The starting design is a nanobody that lies across the helices of bacterial large ribosomal subunit protein uL29, touching them with all three CDR loops and part of its framework.

Target sequence: MKAKEWRDLDLAEVETKVEQLRSELFTARIRKDTGQLENTAKLRTLRRDIARAETILREQRVSRSERQGAGE

Starting binder: QVQLVESGGGLVQAGGSLRLSCVVSGSISNIYELGWYRQAPGKQRELVAAISDGGLTNYVDSVKGRFTISKDNAKKTVYLQMNSLKPEDTADYFCNLELLYEPDYDVWGQGTQVTVSS

The two are predicted to dock like this:
């Protein structure tokens, strides 16, 4: 998912997707250790997607705080 | 240059508890994940639990409800609380750090032995 697509999601949606991606990474790591992971590129893709999502999450939290402060 | 130092292993009777600690030295400014692995004699190292920089936890089914991974950011320490220990939990336990932007850069501690007697 591109960074632009992540920014279209609200904070709760990004948080939910990060939880899902981290769970998928955990499962993929177990499958690699047992020789059951057929597509090893999946690990790289999951790590990259998690890193992008976490960066967007940090940006959204800062942006929300600024808007709430400005609205007062 | 990040280093990991495990402690808290030992000998305990079945049904007992131990808390493992993993102290992280150095600076971590990237998105990361910390995990506990274990390796029993003659077996491959296996992932047990993981905790993200944001505090999300994951466990293998065999330890769910018995083990709890947690972290203290101020002390730069990750914990594994192991309750209701069983002889099959006997292993060397290793702390691992992975940087998600640099997946080839992962760090391992020296390990701490946990022995659970029946």
């Amino acid at each position: 998912m591109k960074a632009k697509e992540w920014r279209d999601l609200d904070l709760a949606e990004v948080e939910t997707k990060v939880e899902q991606l981290r769970s998928e990474l955990f499962t993929a790591r177990i499958r690699k250790d047992t020789g059951q992971l057929e597509n090893t590129a999946k690990l790289r893709t999951l790590r990259r997607d998690i890193a992008r999502a976490e960066t967007i999450l940090r940006e959204q939290r800062v942006s929300r705080s600024e808007r709430q402060g400005a609205g007062e | 240059q990040v280093q990991l130092v495990e402690s808290g292993g030992g000998l305990v009777q079945a049904g007992g508890s131990l808390r493992l600690s993993c102290v992280v030295s150095g600076s971590i400014s990237n998105i990361y994940e910390l995990g506990w692995y274990r390796q029993a004699p003659g077996k491959q190292r296996e992932l047990v639990a993981a905790i993200s920089d944001g505090g999300l936890t994951n466990y293998v089914d065999s330890v769910k409800g018995r083990f709890t991974i947690s972290k203290d950011n101020a002390k730069k320490t990750v914990y594994l609380q192991m309750n209701s220990l069983k002889p099959e939990d006997t292993a060397d336990y290793f702390c691992n750090l992975e940087l998600l932007y640099e997946p080839d850069y992962d760090v391992w501690g020296q390990g701490t032995q946990v022995t659970v007697s029946s």

Numbering runs sequentially along each chain, not by an antibody scheme. All structures and binding effects here are computed, not measured.

The binder's Glu33, Asp53 and Glu98 form salt bridges with target arginines: Arg22, Arg29 and Arg47. Its framework and CDR2 gather around target Phe26, while CDR3 reaches target Ile50, Ala51 and Thr55. Each candidate mutates the running best binder, initially this one.

Problem: What follows from glutamine in place of Asn96, tryptophan in place of Glu98 and glutamine in place of Leu100?

Solution: Predicted binding is essentially unchanged, so the starting design stays. The pose shifts, and position 98 trades salt bridges with target Arg29 and Arg47 for packing against target Phe26, Arg29 and Ile30. Hydrogen bonds from both glutamines may help offset the loss.

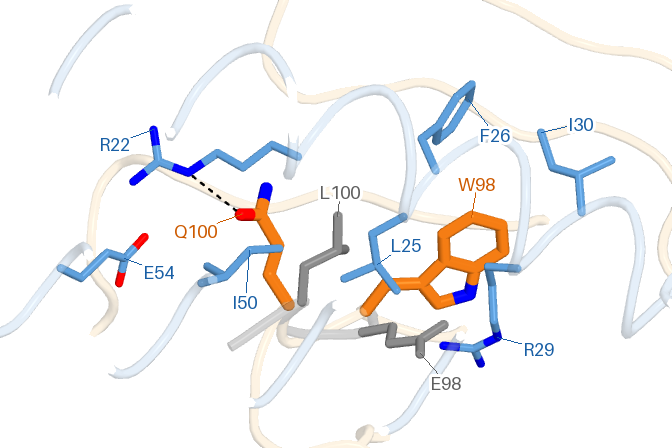
Gln100 and Trp98 near target Arg22, Phe26 and Arg29, with old side chains gray, new ones orange and target residues blue. Dashes in these pictures mark polar contacts in a single prediction; the text goes by what most predictions agree on, which may be fewer bonds.

Problem: How does the binder fare with asparagine in place of Tyr32, serine in place of Asp53 and valine in place of Pro103?

Solution: Predicted affinity falls. No reliable pose emerges to explain why, though serine cannot keep Asp53's salt bridge to target Arg22.

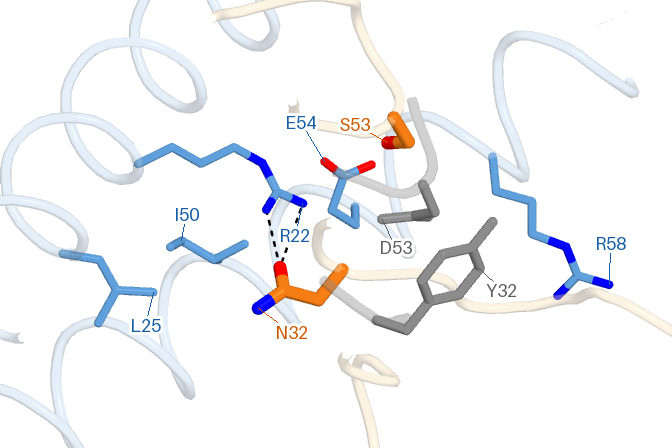
Asn32 and Ser53, with target Arg22, Leu25 and Glu54.

Problem: What about phenylalanine in place of Tyr32 and histidine in place of Tyr101?

Solution: Predicted binding is greatly improved, and this becomes the running best. Tyr32 only grazed target Arg22, whereas Phe32 hydrogen-bonds to it through the backbone and nestles among target Arg22, Leu25, Arg47 and Ile50. Shedding the hydroxyl plausibly suits this patch of hydrophobic side chains and arginine stems. His101 gives up hydrogen bonds to target Ala51 and Thr55, but neither mutation's share is isolated.

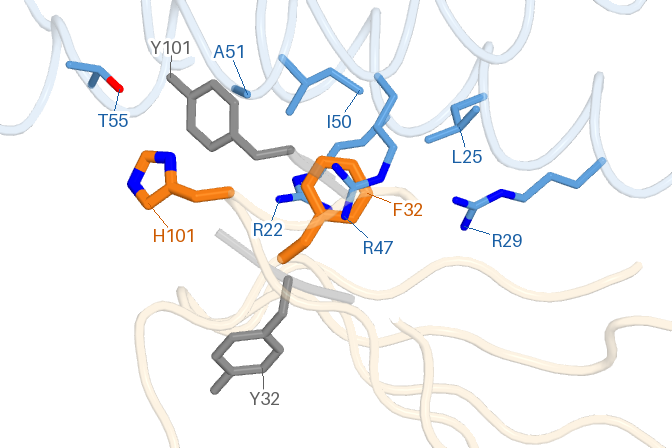
Phe32 and His101, with target Arg22, Leu25, Ile50 and Thr55.

Problem: Does isoleucine in place of Leu56 matter?

Solution: Predicted affinity rises, and the mutation is kept. Isoleucine retains contact with target Glu19 and Arg22 and adds target Val18, suggesting that its branching fits this helix better.

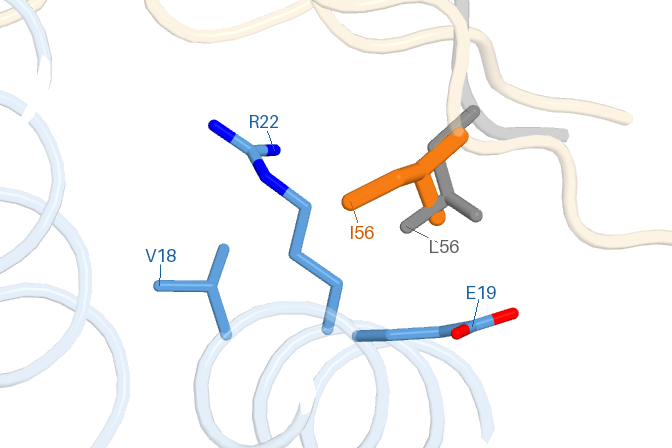
Ile56 beside target Val18, Glu19 and Arg22.

Problem: What comes of valine in place of Phe32 and leucine in place of Glu98?

Solution: Predicted binding is sharply reduced. There is no dependable pose, but losing both the ring and the charge that paired with target Arg29 and Arg47 is a likely cause.

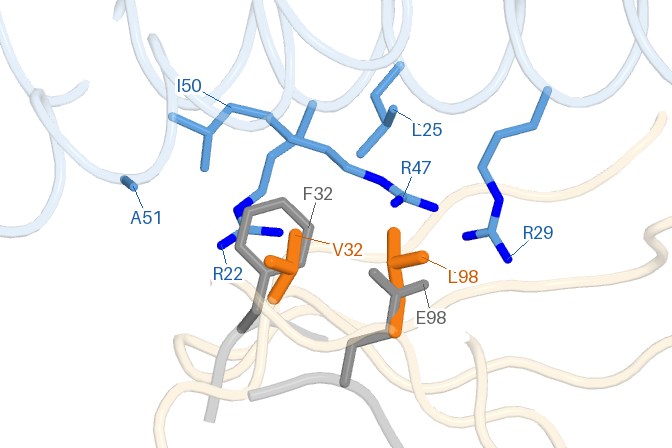
Val32 and Leu98, with target Leu25, Arg29 and Arg47.

Problem: What does glutamate in place of Pro103 do?

Solution: Predicted affinity holds about level, and proline stays. A salt bridge to target Arg44 replaces packing against target Arg47, apparently an even trade.

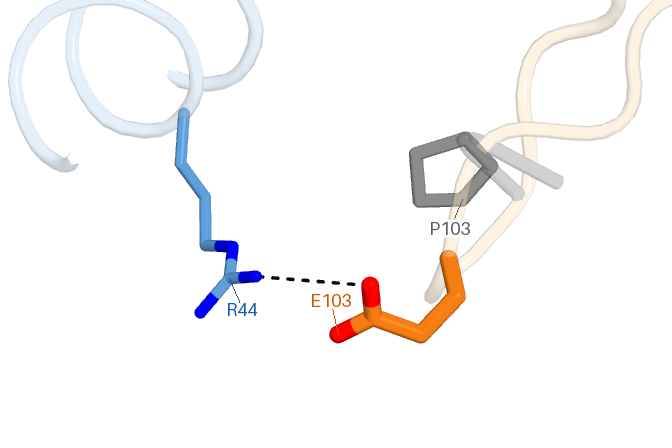
Glu103 beside target Arg44.

Problem: How about aspartate in place of Glu33 and threonine in place of Ser52?

Solution: Predicted affinity falls steeply, with no trustworthy pose. Glu33 bridged target Arg22 and Arg29, and Ser52 rested against the former. The shorter acid may not reach, or threonine's methyl may crowd the site.

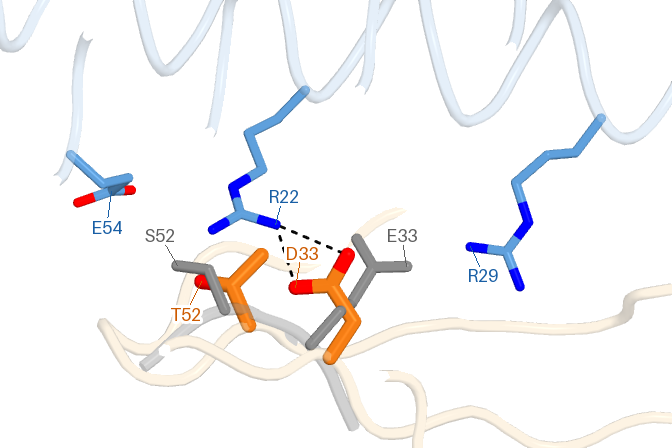
Asp33 and Thr52, with target Arg22, Arg29 and Glu54.

Problem: What happens with leucine in place of Phe32?

Solution: Predicted binding is greatly reduced. Leucine keeps the backbone bond to target Arg22 and touches target Arg47, but no longer packs against target Arg22, Leu25 or Ile50. Hydrophobicity alone seems insufficient without the broad ring.

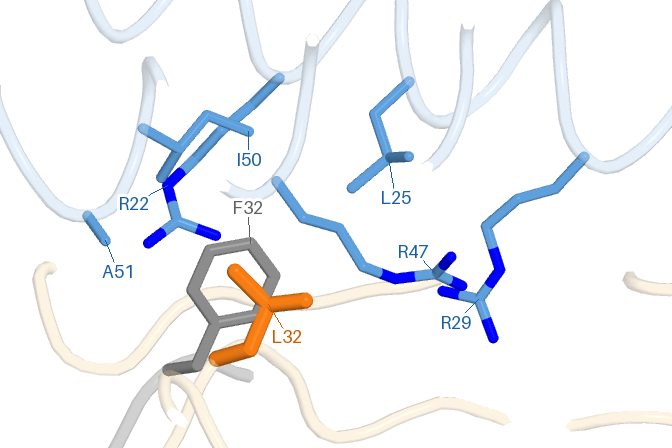
Leu32 with target Arg22, Leu25, Arg47 and Ile50.

Problem: Where do methionine in place of Glu33 and asparagine in place of Glu102 lead?

Solution: To a large fall in predicted affinity. The pose moves, and methionine lies against target Phe26 and Arg29 without glutamate's two salt bridges. Glu102 only brushed target Arg47, so position 33 is the likelier cause.

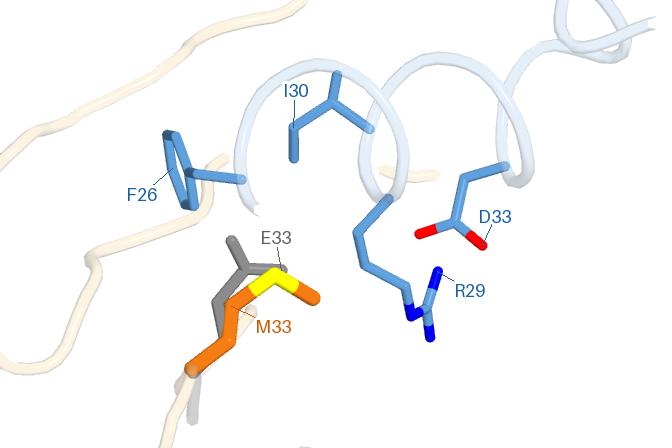
Met33 with target Phe26, Arg29 and Ile30.

Problem: What results from threonine in place of Ile56, lysine in place of Leu99 and aspartate in place of Leu100?

Solution: Predicted binding is reduced. Thr56 loses target Val18 and Glu19, and Asp100 loses target Arg47 and Ala51, while Lys99 preserves its backbone bond. Diminished nonpolar packing may be responsible.

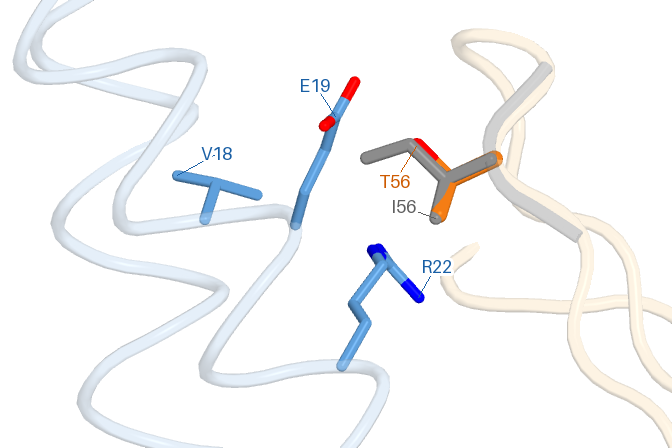
Thr56 with target Val18, Glu19 and Arg22.

Problem: How does a candidate fare with valine in place of Ile28, glutamate in place of Asp53 and serine in place of Asp106?

Solution: Predicted binding is improved, and all three join the running best. Asp53 has no lasting contact by this stage, whereas the longer Glu53 forms a salt bridge with target Arg58. That reach is a plausible, unisolated explanation, since positions 28 and 106 make no stable contact before or after.

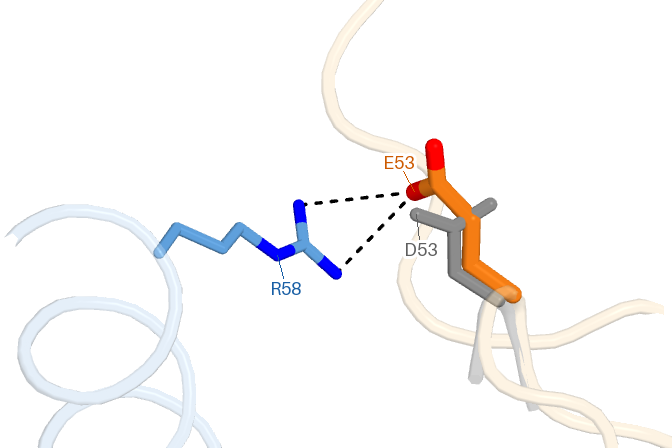
Glu53 beside target Arg58.

Problem: What about serine in place of Asn30, leucine in place of Ile56 and methionine in place of Asn58?

Solution: Predicted affinity falls sharply. Ile56 lay against target Glu19 and Arg22, and Asn58 against target Phe26, but without a reliable new pose the cause is unclear.

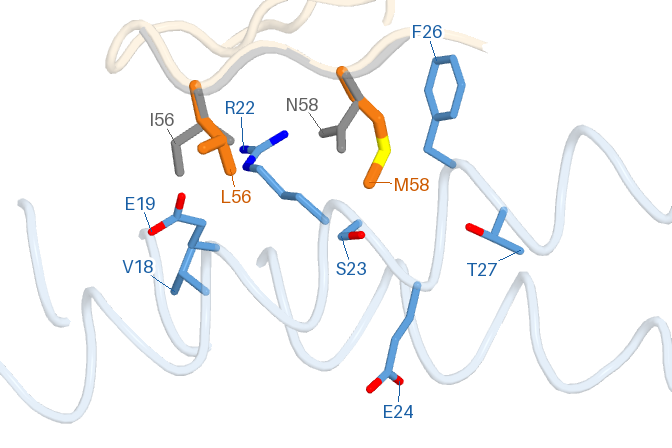
Leu56 and Met58, overlaid on the earlier pose near target Glu19, Arg22 and Phe26.

Problem: And leucine in place of Ile56 alone?

Solution: Predicted binding is reduced, consistent with the earlier preference for isoleucine. Both isomers touch target Glu19 and Arg22, so the contacts do not explain the difference.

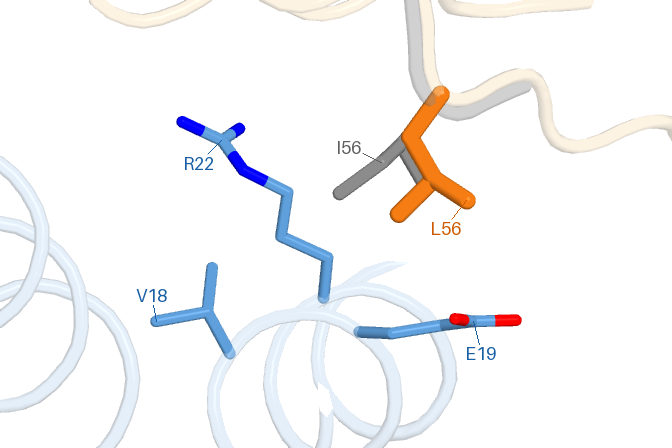
Leu56 beside target Val18, Glu19 and Arg22.

Problem: What follows from isoleucine in place of Phe32 and phenylalanine in place of Leu100?

Solution: Predicted affinity falls a long way. Position 32 keeps only target Arg47 as a packing partner. Phe100 leaves target Glu54 and Arg58 for target Arg47 and Arg48, and the binder's Glu53 salt bridge disappears. Either mutation could contribute.

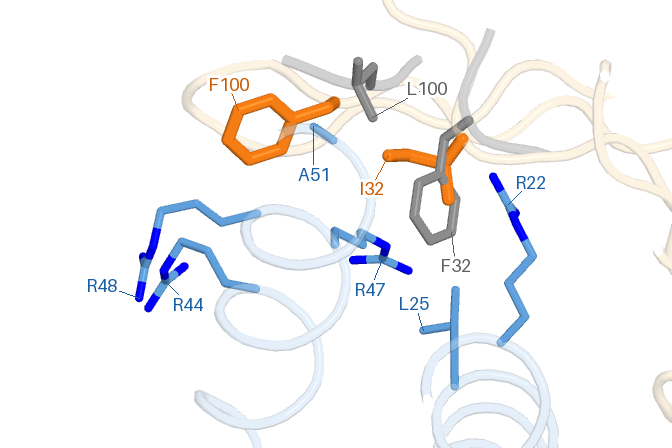
Phe100 and Ile32, with target Arg22, Arg47, Arg48 and Ala51.

Problem: What do leucine in place of Ile31, leucine in place of Phe32 and histidine in place of Asn58 do?

Solution: Predicted binding is strongly reduced, and the binder cannot be placed with confidence. Leu32 was costly alone, so losing the ring's packing may be enough to account for this.

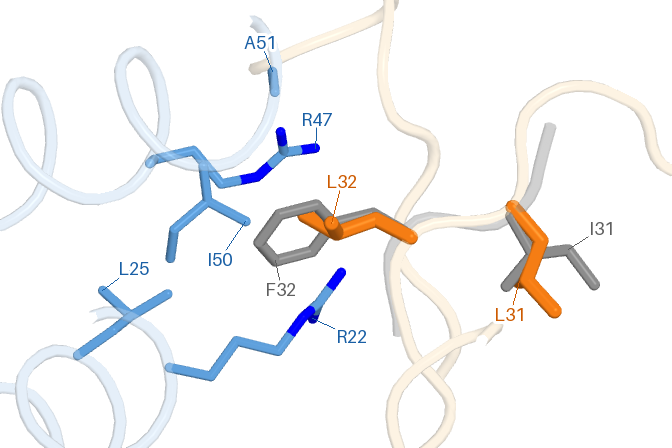
Leu31 and Leu32, overlaid on the earlier pose near target Arg22, Leu25 and Ile50.

Problem: How about leucine in place of Ile56, aspartate in place of Leu100 and alanine in place of Pro103?

Solution: Predicted affinity falls heavily. Leu100 packed against target Ala51, Glu54 and Arg58, whereas aspartate hardly meets the surface and may be repelled by that glutamate. Ala103 still touches target Arg47, and Leu56 probably adds its own penalty.

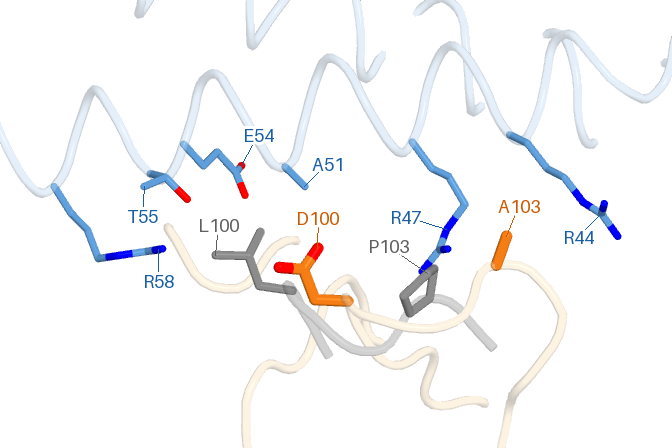
Asp100 and Ala103, with target Arg47, Ala51, Glu54 and Arg58.

Problem: What happens with aspartate in place of both Asn30 and Glu102?

Solution: Predicted binding is about unchanged, and neither is kept. These positions only skim target Arg58 and Arg47, respectively, before and after.

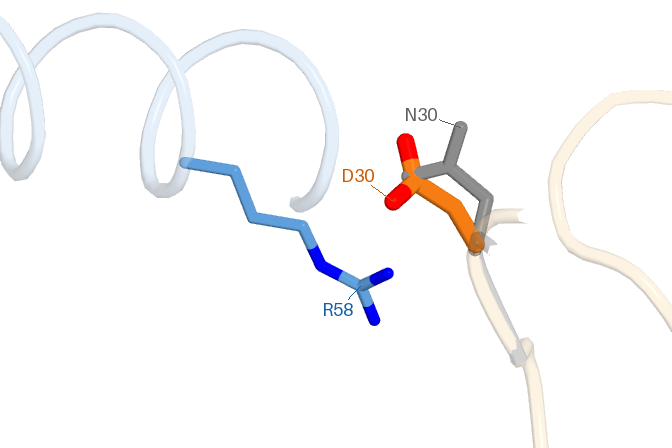
Asp30 near target Arg58.

Problem: What comes of isoleucine in place of Asn30, aspartate in place of Phe32 and serine in place of Asn58?

Solution: Predicted binding is greatly reduced. No credible pose results, but a small charged residue seems ill suited to the ring's place against target Leu25 and Ile50.

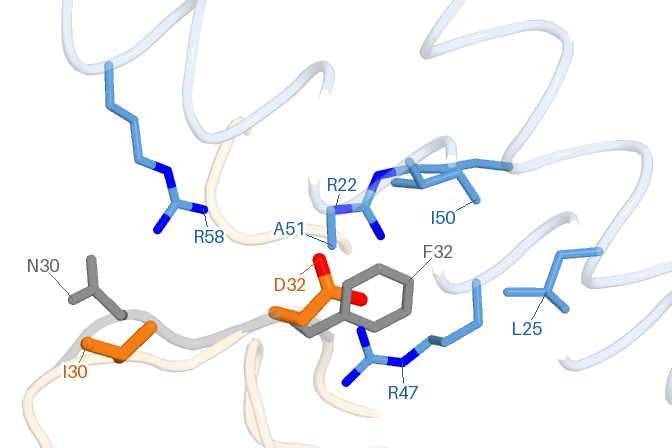
Binder Asp32 and Ile30, overlaid on the earlier pose near target Leu25, Ile50 and Arg58.

Problem: What does arginine in place of Leu99 do?

Solution: Predicted affinity falls steeply, leaving the pose uncertain. Leu99 bonded to target Arg47 through its backbone. Charge repulsion is conceivable, but lysine kept that bond earlier, so the contacts leave this unexplained.

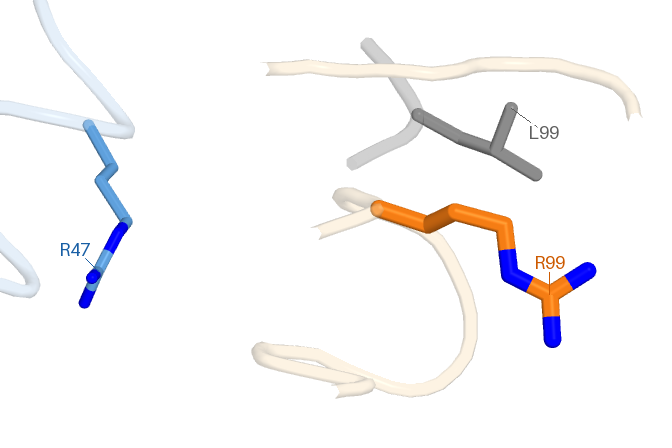
Arg99 with target Arg47.

The overall best design carries Val28, Phe32, Glu53, Ile56, His101 and Ser106. Its predicted binding is greatly improved over the start, and its interface is modelled with moderate confidence.

Final binder: QVQLVESGGGLVQAGGSLRLSCVVSGSVSNIFELGWYRQAPGKQRELVAAISEGGITNYVDSVKGRFTISKDNAKKTVYLQMNSLKPEDTADYFCNLELLHEPDYSVWGQGTQVTVSS

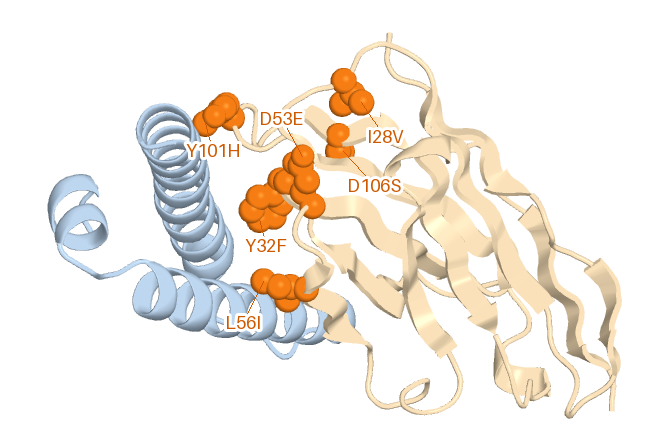
The final complex, with the target pale blue, the binder pale orange and mutated side chains as orange spheres.

Against this target, the predictions favor nonpolar packing flanked by acids long enough to reach arginines. Binder position 32 prefers phenylalanine against target Leu25 and Ile50, and position 56 prefers isoleucine to leucine. Leucine at 100 covers target Ala51, while binder Leu47, Ala50 and Asn58 surround target Phe26. Glutamates at 33, 53 and 98 pair with target Arg22, Arg29, Arg47 and Arg58, although these positions change only alongside others, and one candidate with tryptophan at 98 breaks even.

The predictions disfavor smaller, nonaromatic residues at 32 and arginine at 99. With less certainty, because the mutations come in groups, they also argue against shortening or neutralizing Glu33 and against aspartate at 100.